Target, the flagella basal body P-ring formation protein FlgA from Roseobacteraceae: MIWRALLFLCLAYPAGAETIVAARTIRAHAIILPTDVTLSTAQMANGFGQAADVVGQEARVVLYAGRPILIDDIGPPAIVTRNQLVRVVFQGAGLSIATEARALERGAAGDRIRIMNLSSRATLFGQIQDDGTIKVHR

Starting binder, a nanobody (VHH): QVQLVESGGGLVRTGGSLRLSCAASGSSISGFVVKWYRQAPGLQREWIATILPDGIAFYASSVEGRFTGSRENEETVYLYLNNLEPEDTAVYYCEVLSYSRRESYWGQGTQVTVSS

Both chains are numbered sequentially, not by an antibody scheme. The site on FlgA included a mostly nonpolar patch (I31, L33, P34, A52, V55, G56) and a second region around P76, A109, Q129 and D130. In the starting binder, F58 and framework W47 covered the patch, L52 lay against its edge, and K35 hydrogen-bonded to the backbone of target A52. Binder F32 and the CDR3 residues S98, Y99 and S100 gathered around target D130.

All structures and binding effects described here were computed, and none was measured.

## Round 1: I56R

The replacement I56R in CDR2 was strongly favored by the calculation and gave the new running best. The isoleucine had made no lasting contact with FlgA, and the arginine only grazed target I31. A long, charged side chain may suit this peripheral position better than a hydrophobic one, but so light a contact does not explain so large a gain.

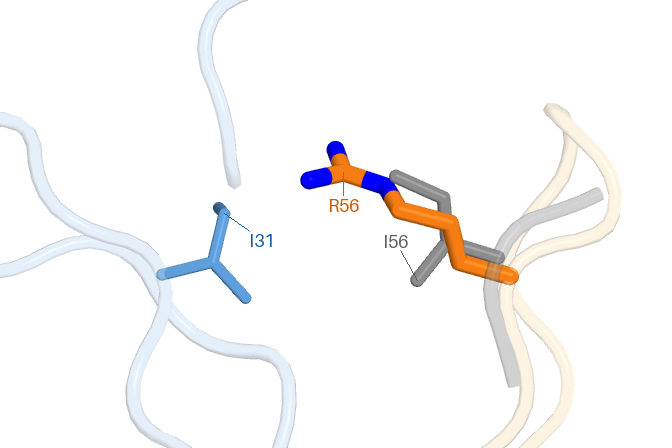
I56R beside target I31, with the old side chain in gray, the new one in orange and target residues in blue. These views use one predicted model apiece and draw its polar contacts as dashes; the text counts only contacts that most of the models share.

## Round 2: F32Y, A57T, L97T

With F32Y, A57T and L97T together, predicted binding was improved, and all three were carried forward. In CDR1, the tyrosine touched target D130 more lightly than the phenylalanine had. In CDR3, T97 lost the leucine's faint contact with that aspartate, while position 57 stayed off the target. Elsewhere, binder R56 settled against target I31 and binder L52 left target G56. Less hydrophobic surface beside a carboxylate may have helped, but no single replacement could be credited.

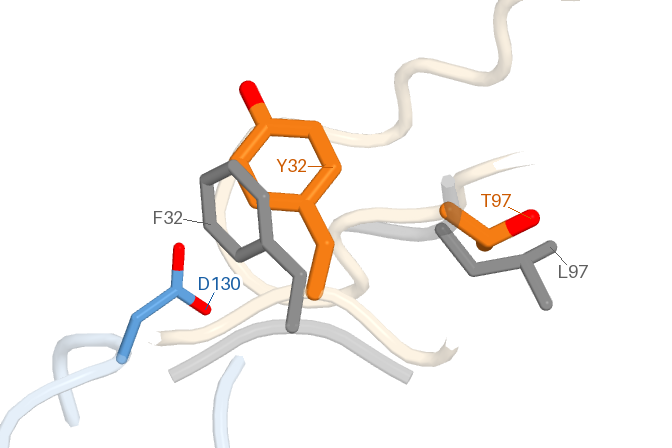
F32Y and L97T with target D130.

## Round 3: R102K

R102K left predicted binding essentially unchanged and was not kept. Neither side chain engaged FlgA from this CDR3 position, and the exchange preserved the positive charge.

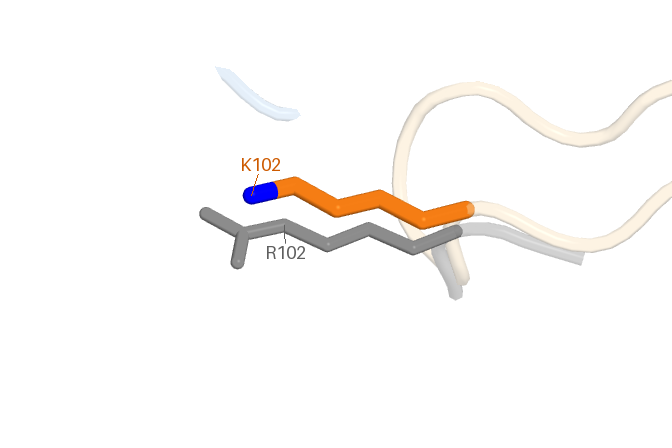
R102K, with no target residue close enough to be drawn.

## Round 4: V34A, T57A, S104T

The combination of V34A, T57A and S104T came out ahead in the prediction and became the running best, with position 57 back to its original alanine. None of these residues had a persistent contact with FlgA before or after, and binder R56 eased back to grazing target I31. The contacts did not explain the gain, which may reflect a shift in how the loops were supported.

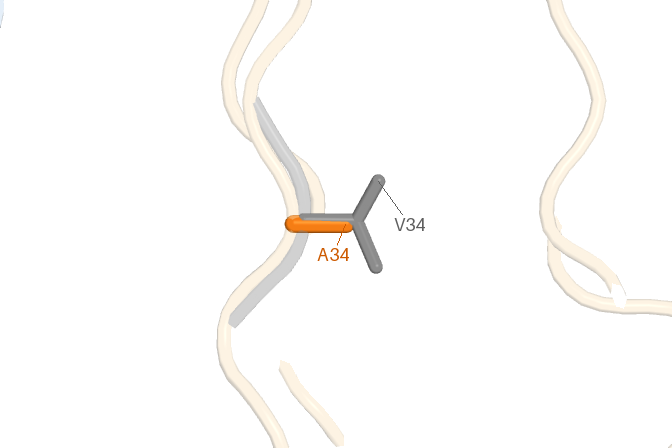
V34A, with no target residue within drawing range.

## Round 5: A34V, R56A, T104K

A34V, R56A and T104K were predicted to weaken binding greatly, so the running best stood. Alanine at 56 lost the light touch on target I31, and positions 34 and 104 remained out of contact. New contacts of binder Y32, V33 and L52 with target D130, P77 and I31, respectively, did not compensate. The set removed two residues introduced in earlier gains, so the loss could not be assigned to the arginine alone.

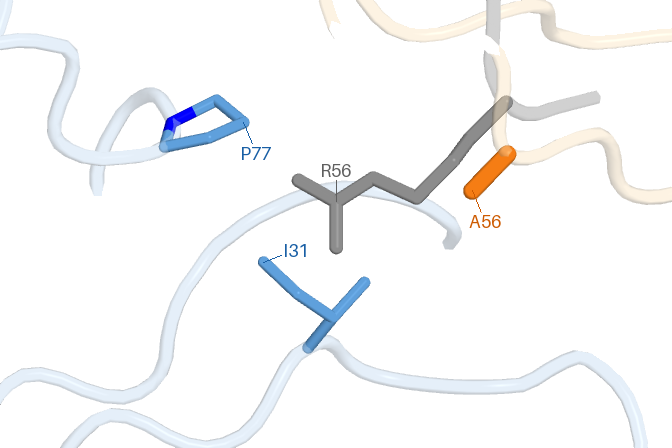
R56A with target I31 and P77.

## Round 6: R56H, Y99R, S100A

For R56H, Y99R and S100A, the predicted effect was negative, and the set was dropped. H56 did not engage target I31. Binder Y99 had rested on target P76 and A109, whereas R99 kept P76 and formed a salt bridge with target D111, but also came near the like-charged target R60. Binder A100 lay against target A109 and Q129 without the serine's hydrogen bonds to D130. Repulsion and lost hydrogen bonds may have outweighed the salt bridge.

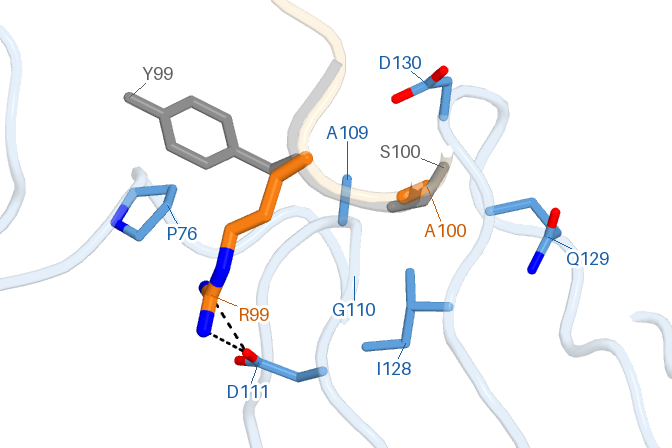
S100A and Y99R among target P76, A109, D111, Q129 and D130.

## Round 7: S100G

With S100G alone, predicted binding was about the same, and the serine stayed. Glycine gave up the packing against target Q129 and the side-chain hydrogen bond to target D130, but kept the backbone bond to D130. This suggested that the main chain mattered more here than the hydroxyl.

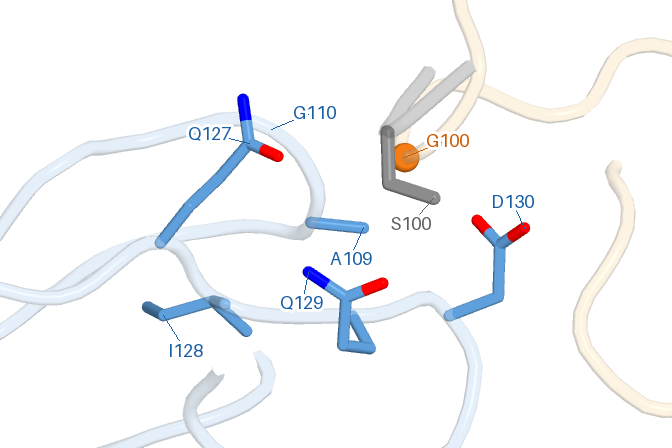
S100G near target A109, Q129 and D130.

## Round 8: L52F

L52F in CDR2 was strongly disfavored by the calculation and was discarded. The leucine had rested against target P77, and the phenylalanine reached both P77 and G56. Binder K35 also gained a salt bridge with target D53, and binder R56 pressed closer to target I31. These added contacts did not account for the loss, though the rigid ring may have been too bulky to fit without shifting the binder.

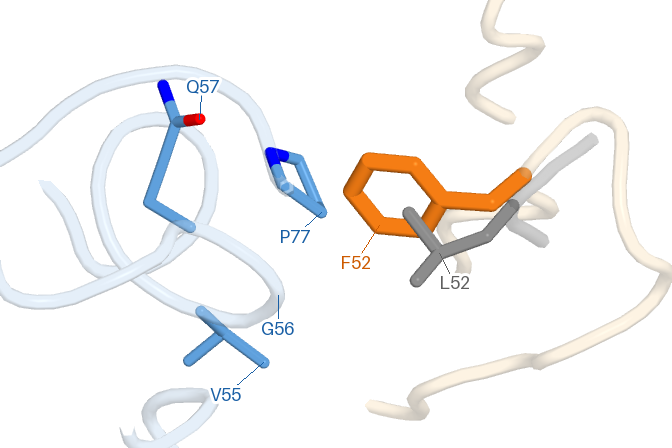
L52F with target V55, G56, Q57 and P77.

## Round 9: Y32N

Y32N came out far behind in the prediction and was not adopted. Where the tyrosine had only brushed target D130, the asparagine lay against it and formed a hydrogen bond. Binder V33, L52 and P53 gained contacts with target P77, I31 and I79, respectively. Again the contacts did not explain the result. Since both phenylalanine and tyrosine had served here, an aromatic ring may help to shape CDR1.

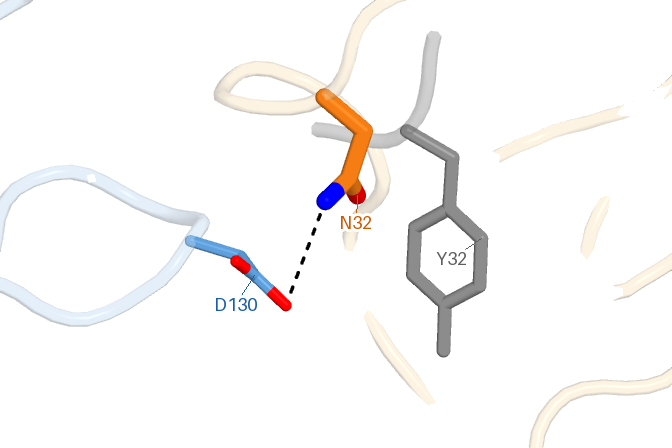
Y32N beside target D130.

## Round 10: T50Y, F58W, S100I

T50Y, F58W and S100I greatly reduced predicted binding, and none was kept. The complex could no longer be modelled reliably, so the new contacts were unknown. In the running best, T50 skimmed target V55, F58 spanned the nonpolar patch, and S100 bonded to target D130. All three replacements added bulk at the interface, making crowding a plausible cause.

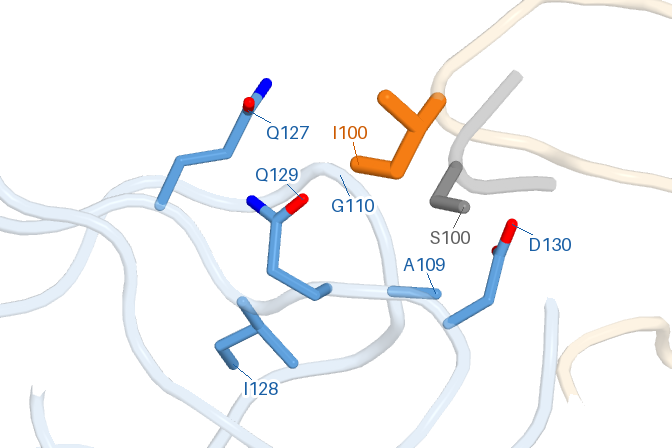
S100I near target A109, Q129 and D130.

## Round 11: Y59F

The predicted effect of Y59F was neutral, and the tyrosine was retained. Both rings made only glancing contact with target P34, so the hydroxyl of this CDR2 residue appeared to contribute little.

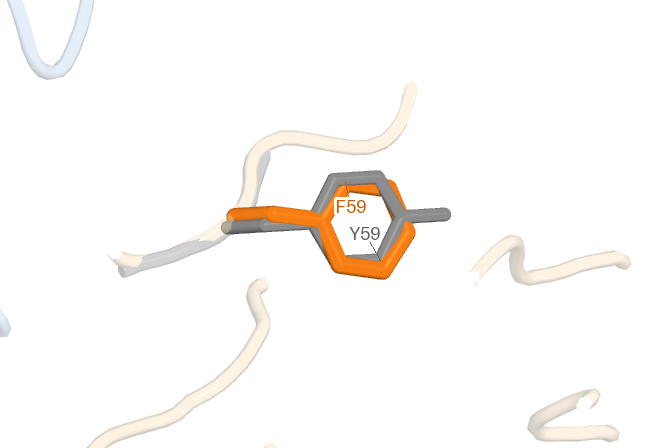
Y59F, with no target residue near enough to be shown.

## Round 12: L52R, R56N, S100K

L52R, R56N and S100K were heavily disfavored by the calculation, leaving the running best in place. No dependable binding geometry emerged. The set put long, charged side chains where leucine had met target P77 and where serine had fitted against target Q129 and D130, and it removed the arginine near target I31. Any of these could have contributed.

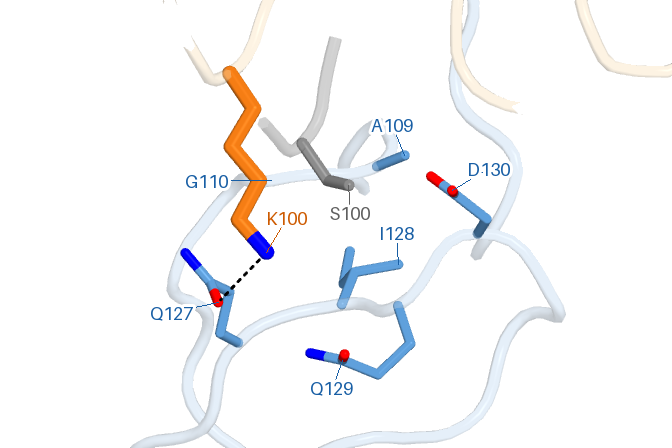
S100K with target A109, Q129 and D130.

## Round 13: K35E

K35E alone was predicted to weaken binding sharply and was rejected. The binder's placement on FlgA became uncertain. The CDR1 lysine had hydrogen-bonded to the backbone of target A52, next to the acidic D53. A glutamate side chain cannot normally donate that bond and would probably be repelled by the aspartate.

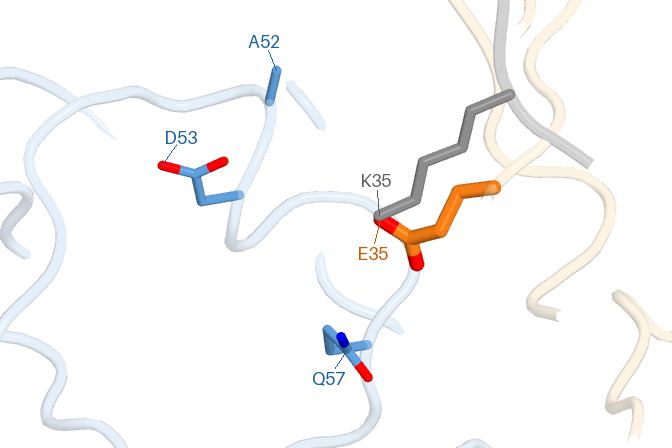
K35E with target A52, D53 and Q57.

## Round 14: Y59D, S98I, Y99F

Y59D, S98I and Y99F came out far behind the running best in the prediction and were set aside. Binder D59 still grazed target P34, but I98 had no hydroxyl to keep the serine's hydrogen bond to target D130. Binder F99 held target P76 and lost A109, and S100 slipped off target Q129. A loosened CDR3 was a likely cause, although the new charge at 59 could also have mattered.

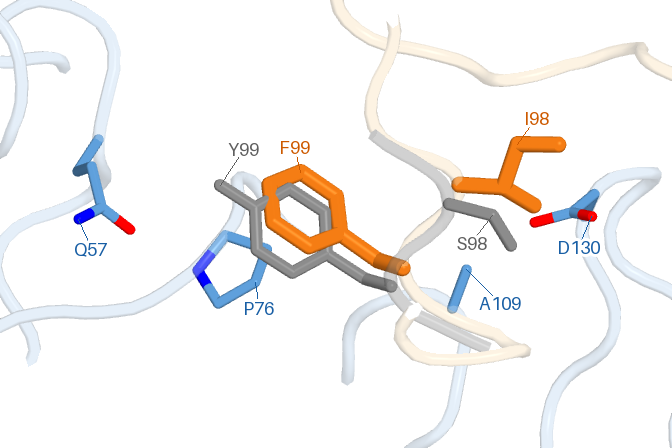
Y99F and S98I with target Q57, P76, A109 and D130.

## Round 15: K35L, R56S, F58Y

With K35L, R56S and F58Y, predicted binding was greatly reduced, and the running best was kept. The modelled complex was too uncertain to show new contacts. Leucine could not supply the lysine's hydrogen bond to target A52, serine lacked the arginine's reach toward target I31, and tyrosine added a hydroxyl at the nonpolar patch. Their effects could not be separated.

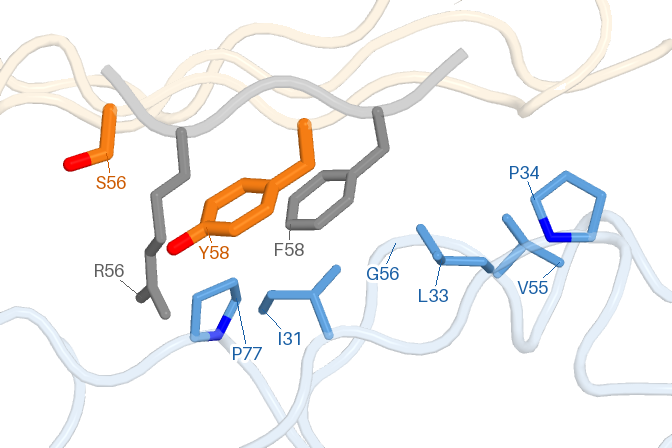
F58Y and R56S with target I31, L33, P34, V55, G56 and P77.

## The final design

The best design overall came from round 4 and carried F32Y, V34A, I56R, L97T and S104T. It came out far ahead of the start in the prediction, with a confidently modelled interface.

Final binder: QVQLVESGGGLVRTGGSLRLSCAASGSSISGYVAKWYRQAPGLQREWIATILPDGRAFYASSVEGRFTGSRENEETVYLYLNNLEPEDTAVYYCEVTSYSRRETYWGQGTQVTVSS

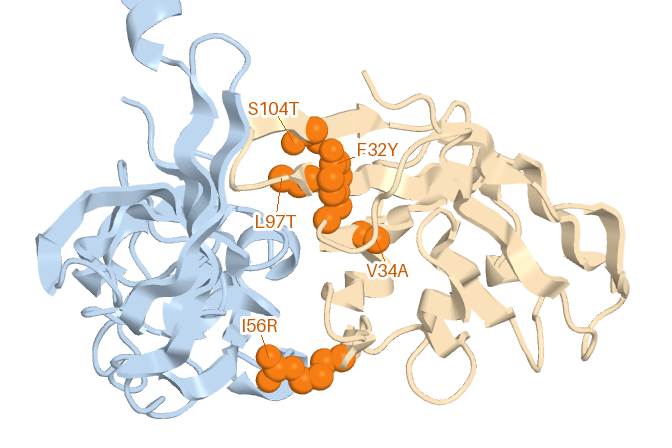
The final complex, with the target in pale blue, the binder in pale orange and the side chains that differ from the start as orange spheres.

## What FlgA wants from a binder

The predictions favored a nonpolar surface over the target's I31–P34 and A52–G56 stretches, supplied by binder F58 with framework Y37 and W47. Beside it, they favored a positive hydrogen-bond donor, binder K35, at the backbone of target A52, and leucine rather than phenylalanine at binder position 52 against target P77.

In CDR3, the favored arrangement had S98 hydrogen-bonding to target D130, Y99 resting on target P76 and A109, and a small residue at 100, serine or glycine, offering its backbone to D130. At the margins, the calculation preferred arginine to isoleucine at binder position 56 and tyrosine to asparagine at 32, while conservative replacements at 59 and 102 made little difference.

The predictions argued most directly against an acid at binder position 35, an aromatic ring at 52 and asparagine at 32. Larger side chains at 50, 58 and 100, and the loss of S98 or R56, were disfavored too, but only in combinations. An added contact, even a hydrogen bond or salt bridge, was not in itself a sign of stronger predicted binding.